# Designing a minibinder against an ESAT-6-like protein

A lone tryptophan sits in a loop at one end of an otherwise helical binding site. It belongs to the target, an ESAT-6-like protein from Lachnospiraceae, which an 88-residue minibinder contacts through its helices 2 and 3. All structures and outcomes here are computational predictions, and none comes from an experiment.

Target sequence: MATIKVDSTAIREKAATFDSIATNIENYTEEIEREIQGMKSVWEGDAAESSVAKFENFKRAFAERKETIRNYAQFLRNAAEAYDNSERNIQNGANE

Starting binder: SIDEVFDEFERAVRESGGDGSDLLAIVDRLRRLLDRIRAELRALAPLTDDDDDDGPPSPATRAQAALLDRWFDEFLTVLIDALRRAAR

The two are predicted to dock like this:
């Protein structure tokens, strides 16, 4: 598909949106953990321990999702750079 | 039903007889943080190839949202039980 028009600015904006989503999920999850730690005075018993363990599973699932989102953002940035380089080479050839 | 559990939690705090305003504020912040994660998961759905456009969120996104809902319900249930034990 060497000749299709590509809007690399829109691709980079999409990548930034993915990074923002990953950062927000990470920050909100860490805030939740801090609030849980602050409530330890009423957080006791086997049911409380089970709920904390389930929160660790939640954290792991979102950490894996965060990494996937950031990798896709980097892929989009690499694609936008490749298109910009290809566009520059075509323009230079046309000027000669 | 998460709203019903939250309403029950508010009632339990008031019935405990102590100054529960800090505890209510913490749980309200947790509720808002969970809602913000839900919103991020919804915003993600139209941006990925594993969701076919404007349809409902992908199965993976729905599973993460359900995990979040279940955890919060269990969390509030534990707090309600703890408050009732402290009120004795």
């Amino acid at each position: 598909m060497a000749t299709i028009k590509v809007d690399s600015t829109a691709i980079r904006e999409k990548a930034a949106t993915f990074d923002s989503i990953a950062t927000n999920i990470e920050n909100y999850t860490e805030e939740i953990e801090r609030e849980i730690q602050g409530m330890k005075s009423v957080w006791e018993g086997d049911a409380a321990e089970s709920s904390v363990a389930k929160f660790e599973n939640f954290k792991r699932a979102f950490a894996e999702r965060k990494e996937t989102i950031r990798n896709y953002a980097q892929f989009l940035r690499n694609a936008a750079e490749a298109y910009d380089n290809s566009e520059r080479n075509i323009q230079n050839g046309a000027n000669e | 039903s998460i709203d019903e559990v939250f309403d029950e939690f508010e009632r339990a705090v008031r019935e405990s007889g102590g100054d529960g305003s800090d505890l209510l504020a913490i749980v309200d912040r947790l509720r808002r943080l969970l809602d913000r994660i839900r919103a991020e998961l919804r915003a993600l759905a139209p941006l990925t190839d594993d969701d076919d456009d404007d349809g409902p969120p992908s199965p993976a996104t729905r599973a993460q949202a359900a995990l979040l809902d279940r955890w919060f319900d269990e969390f509030l249930t534990v707090l309600i039980d703890a408050l009732r034990r402290a009120a004795r």

Each step mutates the best binder so far, called the parent, and is compared with it.

## Step 1: L30V+E74G

Q: What follows from shortening Leu30 in helix 2 and removing the Glu74 side chain in helix 3?

A: L30V+E74G is predicted to improve binding and becomes the parent. Binder Leu30 touches target Ile32 and Glu35, whereas valine keeps only Glu35. Glycine gives up Glu74's salt bridge to target Lys54. Around target Trp43, binder Leu23 and Ala82 make contact as Phe75 and Val78 withdraw, and binder Ile37 reaches target Ile25. This repacking may outweigh the losses, but neither mutation can be credited alone.

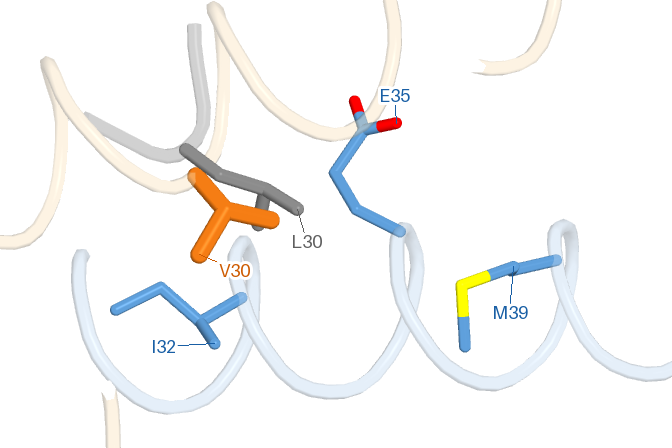
L30V beside target Ile32, Glu35 and Met39, with the old side chain gray, the new one orange and target residues blue. Only one of the repeated predictions is pictured each time, with dashes for its possible hydrogen bonds; the text follows the consensus of the predictions, so the two can differ.

## Step 2: Q64R

Q: How does arginine fare in place of Gln64 in helix 3?

A: With Q64R, the modelled interface deteriorates sharply, so the parent stays. Glutamine lies against target Phe62 and Arg65 and hydrogen-bonds to the latter. Arginine loses these interactions and brings its positive charge near Arg65, probably causing repulsion. Binder Leu67 and Leu68 also leave target Phe58.

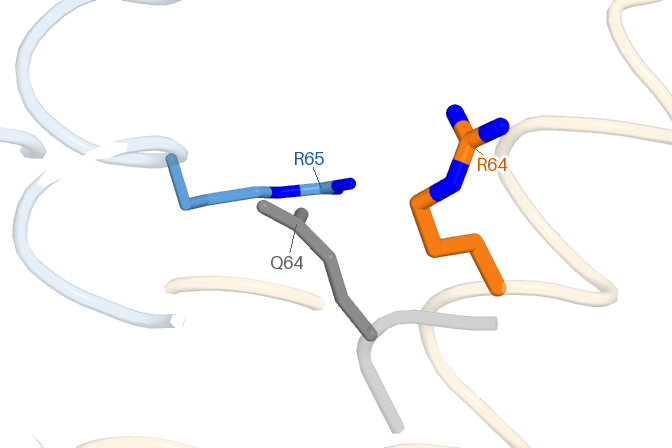
Q64R near target Arg65, with the old binder overlaid on the new pose.

## Step 3: L47H+L67F

Q: What happens with histidine at position 47 in helix 2 and phenylalanine at 67 in helix 3?

A: L47H+L67F is predicted to be neutral and is not kept. Binder Leu47 rests on target Lys14, Thr17 and Phe18, while the more polar histidine finds no stable partner. Binder Phe67 extends leucine's contact with target Phe58 to Ala61 and Phe62. A loss and a gain may cancel, though the pair cannot establish that.

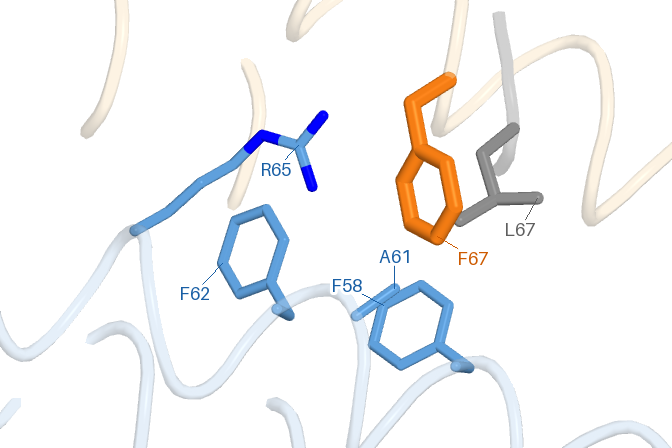
L67F beside target Phe58, Ala61, Phe62 and Arg65.

## Step 4: L33F

Q: What does an aromatic ring do in place of Leu33 in helix 2?

A: L33F is predicted to be tolerated without benefit, and the parent stands. Both side chains meet target Tyr28, Glu31 and Ile32, so the ring seems to fit without reaching anything new.

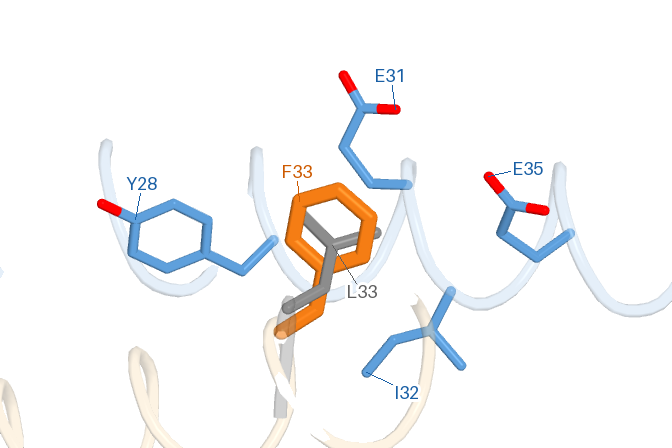
L33F with target Tyr28, Glu31, Ile32 and Glu35.

## Step 5: L23F

Q: How does the same substitution behave at Leu23 in helix 2?

A: L23F leaves predicted binding about level and is set aside. Leucine touches target Met39 and Trp43; phenylalanine keeps Met39 and trades Trp43 for Val42. Binder Val78 replaces Leu83 against Trp43. One set of nonpolar contacts appears to substitute for another.

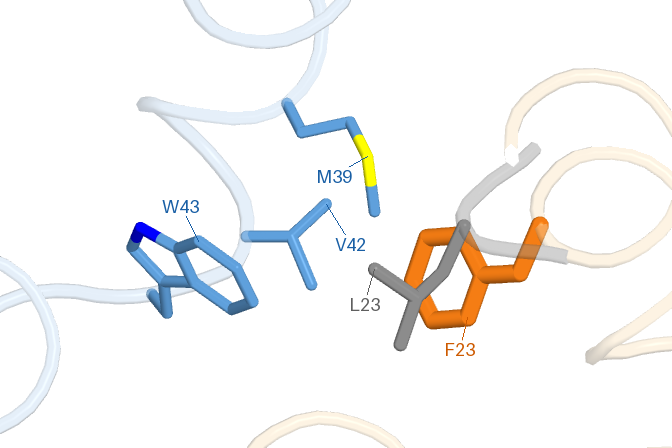
L23F among target Met39, Val42 and Trp43.

## Step 6: L68E

Q: What is the effect of a negative charge at Leu68 in helix 3?

A: L68E is predicted to be highly damaging and is rejected. Leucine sits against target Phe58, while glutamate instead forms a salt bridge with target Arg65. Far along the interface, binder Leu23 loses target Met39 and Trp43. The ion pair, even with new contacts from the binder's aromatic residues, apparently cannot replace the original hydrophobic packing.

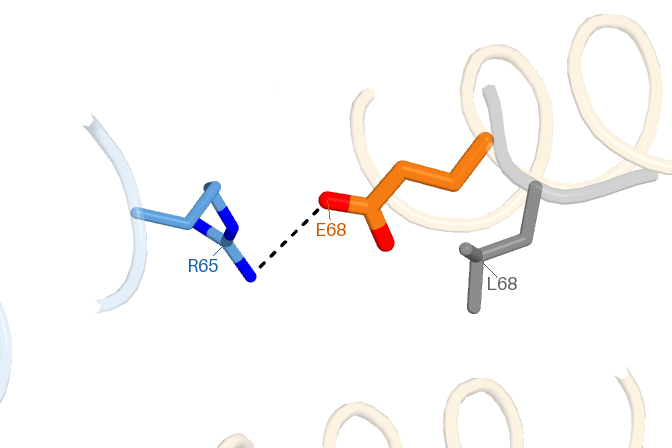
L68E and target Arg65, with the old binder superimposed on the new pose.

## Step 7: V78K+L79K

Q: How do lysines at Val78 and Leu79 in helix 3 affect the design?

A: V78K+L79K is predicted to impair binding severely, leaving the parent in place. Binder Val78 touches target Ala47; its replacement hydrogen-bonds to target Ser50 but approaches the like-charged Lys54. Position 79 moves from target Met39 to Trp43, which binder Ala82 and Leu83 no longer reach. Repulsion and disturbed nonpolar packing are both plausible causes, and the lysines' effects cannot be separated.

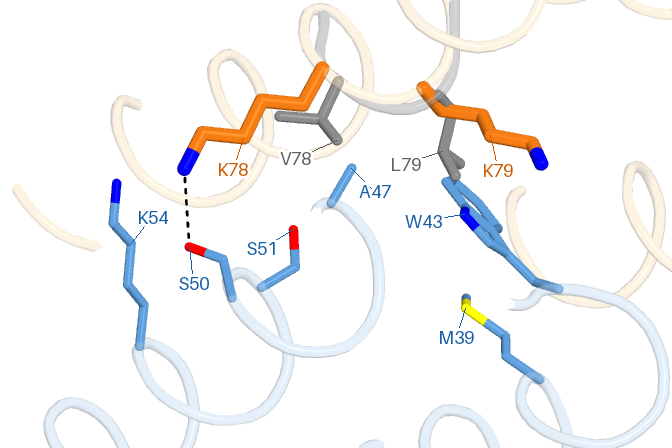
V78K+L79K with target Met39, Trp43, Ala47, Ser50, Ser51 and Lys54.

## Step 8: A60L

Q: What comes of enlarging Ala60 in helix 3 to leucine?

A: A60L is computed to be unfavorable and is dropped. Alanine's backbone hydrogen-bonds to target Arg65, whereas leucine only grazes that residue. The added bulk may disturb this close approach while gaining little packing.

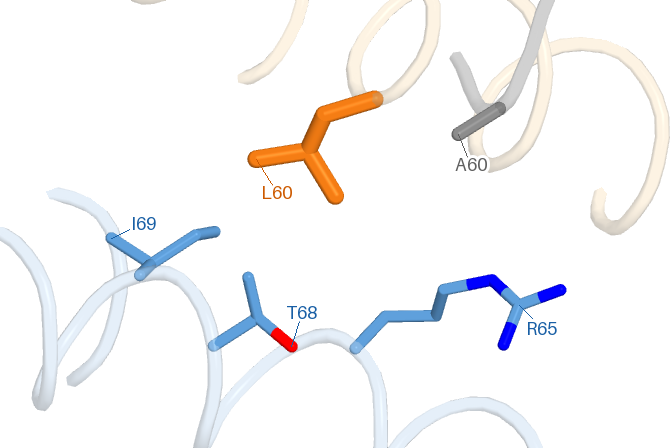
A60L near target Arg65, Thr68 and Ile69.

## Step 9: L23N

Q: How does asparagine compare with Leu23 in helix 2?

A: L23N is predicted to be deleterious, so leucine remains. Asparagine keeps target Met39 but loses Trp43, and the binder shifts, pulling its Leu44, Leu47 and Leu67 off target Ile69, Lys14 and Phe58, respectively. Since phenylalanine also loses Trp43 without penalty, the likelier problem is a small polar group on a hydrophobic patch.

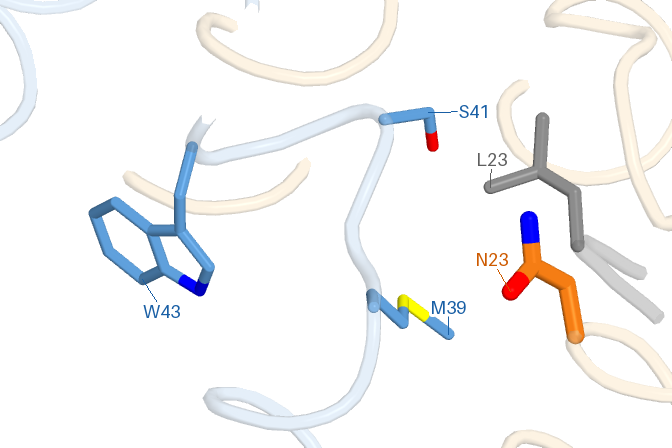
L23N beside target Met39, Ser41 and Trp43.

## Step 10: Q64M

Q: What does methionine do in place of Gln64 in helix 3?

A: The modelled interface improves with Q64M, which joins the parent. Methionine gives up the hydrogen bond to target Arg65 but still lies against Phe62 and Arg65, and additionally reaches Ile25, Lys66 and Ile69. Binder Leu67 gains target Ala61 and Phe62, and binder Ala63 meets Arg65. A flexible, uncharged chain seems to fill this largely nonpolar pocket better than glutamine, without arginine's repulsion.

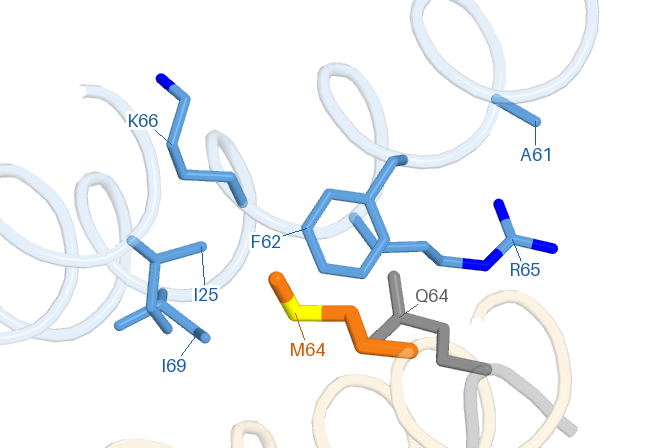
Q64M among target Ile25, Ala61, Phe62, Arg65, Lys66 and Ile69.

## Step 11: L67F

Q: How does phenylalanine at position 67 in helix 3 fare as a single mutation?

A: L67F is predicted to impair binding and is discarded. Leucine now already reaches target Phe58, Ala61 and Phe62, so the ring adds no partner. Meanwhile, binder Met64 loses target Ile25 and Lys66. The ring may crowd the methionine, which is absent in the neutral pair of step 3.

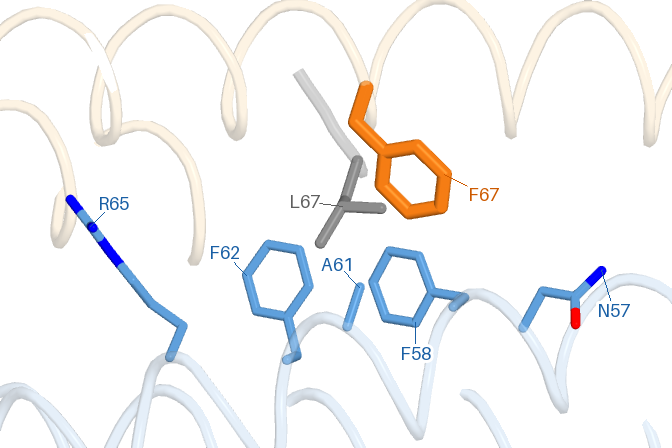
L67F with target Asn57, Phe58, Ala61, Phe62 and Arg65.

## Step 12: R36K+D81A

Q: What results from lysine at Arg36 in helix 2 together with alanine at Asp81 in helix 3?

A: R36K+D81A is predicted to be neutral, and neither mutation is retained. Lysine lies against target Tyr28 as arginine does, preserving a long, positive side chain. Binder position 81 has no lasting target contact in either form.

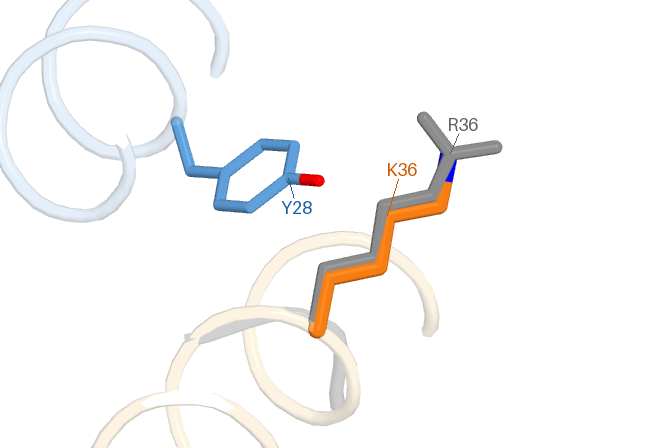
R36K next to target Tyr28.

## Step 13: A82S

Q: What does adding a hydroxyl to Ala82 in helix 3 do?

A: Predicted binding is essentially unchanged by A82S, so alanine stays. Its packing against target Trp43 gives way to a hydrogen bond with the same residue, apparently an even exchange.

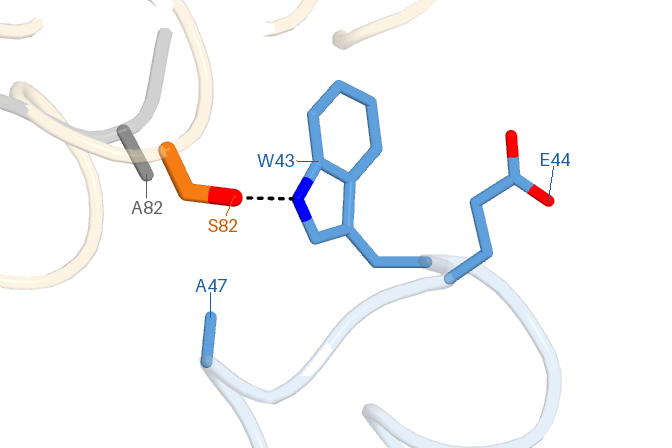
A82S near target Trp43, Glu44 and Ala47.

## Step 14: A43G

Q: What happens when binder Ala43 in helix 2 becomes glycine?

A: A43G is predicted to be tolerated, with no gain to carry forward. Both residues only brush target Ile21, so the methyl group probably contributes little to the interface.

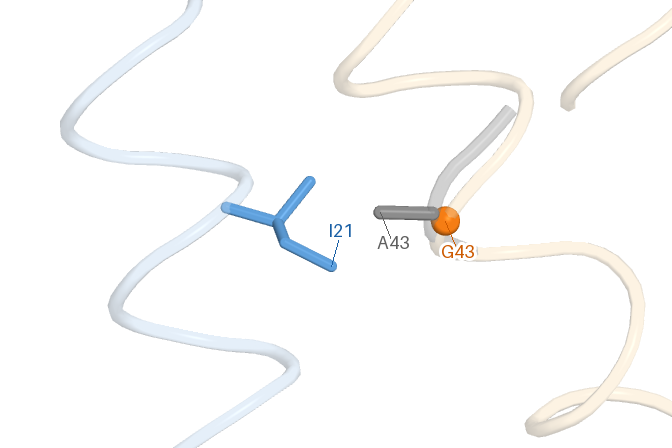
A43G beside target Ile21.

## Step 15: R36K

Q: How does lysine at position 36 in helix 2 perform alone?

A: The modelled interface holds about steady with R36K, and the parent is unchanged. Contact with target Tyr28 persists, although binder Trp71 loses target Lys54. As in step 12, either basic residue seems to serve.

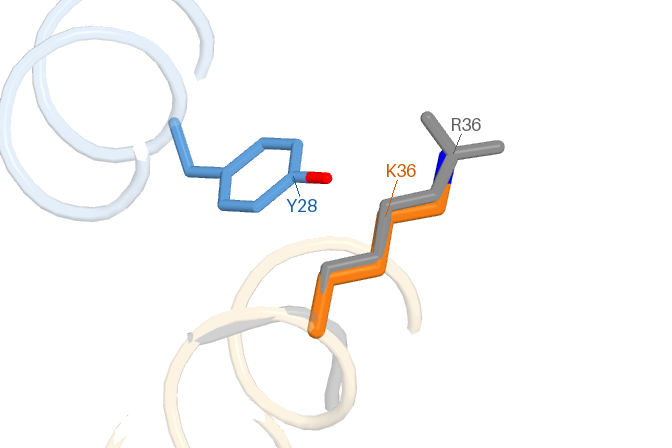
R36K alongside target Tyr28.

## Step 16: L68K+F75Y

Q: What follows from lysine at Leu68 and tyrosine at Phe75, both in helix 3?

A: L68K+F75Y is computed to be strongly unfavorable and is not adopted. Binder Leu68 nestles against target Phe58 and Phe62, but lysine makes no stable contact. Binder Phe75 touches target Ile36, Met39 and Ser51, while tyrosine meets Phe55 instead. The pose shifts, and binder Met64 loses target Ile25. Together with L68E, this suggests that position 68 needs a nonpolar residue, though tyrosine may share the blame.

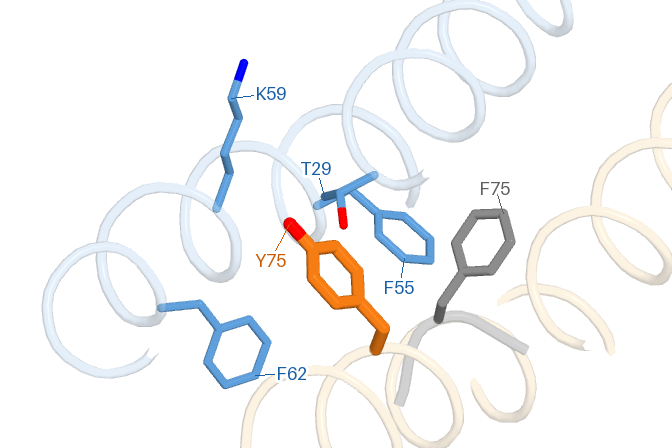
F75Y with target Thr29, Phe55, Lys59 and Phe62, the old binder overlaid on the new pose.

## The resulting design

The best design carries L30V+E74G+Q64M. It is predicted to bind far better than the starting binder, and its interface is modelled with confidence.

Final binder: SIDEVFDEFERAVRESGGDGSDLLAIVDRVRRLLDRIRAELRALAPLTDDDDDDGPPSPATRAMAALLDRWFDGFLTVLIDALRRAAR

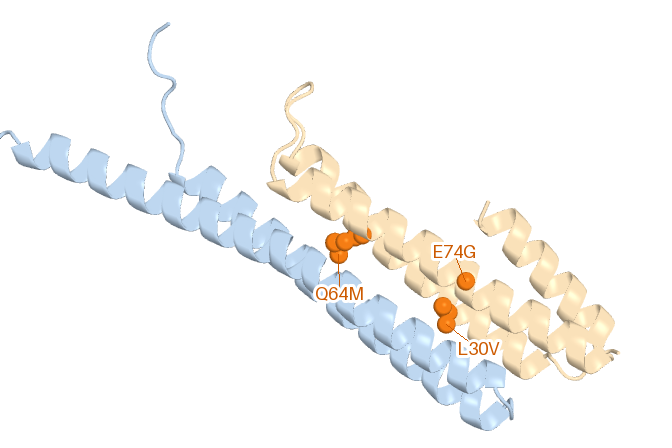
The whole final complex, with the target pale blue, the binder pale orange and side chains that differ from the start as orange spheres.

## What this target wants

The predictions favor continuous hydrophobic packing. At the center, binder position 64 prefers methionine, reaching target Ile25, Phe62 and Ile69. Leucines at binder 67 and 68 cover target Phe58 and Phe62, with binder Trp71 and Phe75 extending the surface toward target Ile36 and Met39.

Around target Met39 and Trp43, the models favor leucine or phenylalanine at binder 23, retention of Val78 and Leu79, and a small residue at 82. Binder 33 accepts leucine or phenylalanine, and 36 either arginine or lysine. Val30 and Gly74 are supported only as a pair.

The predictions argue against positive charge near target Arg65 and possibly Lys54. In the binder, they disfavor charge at 68, asparagine at 23, leucine at 60 and a ring at 67 beside Met64. New salt bridges or hydrogen bonds bring no predicted gain here when they replace nonpolar packing.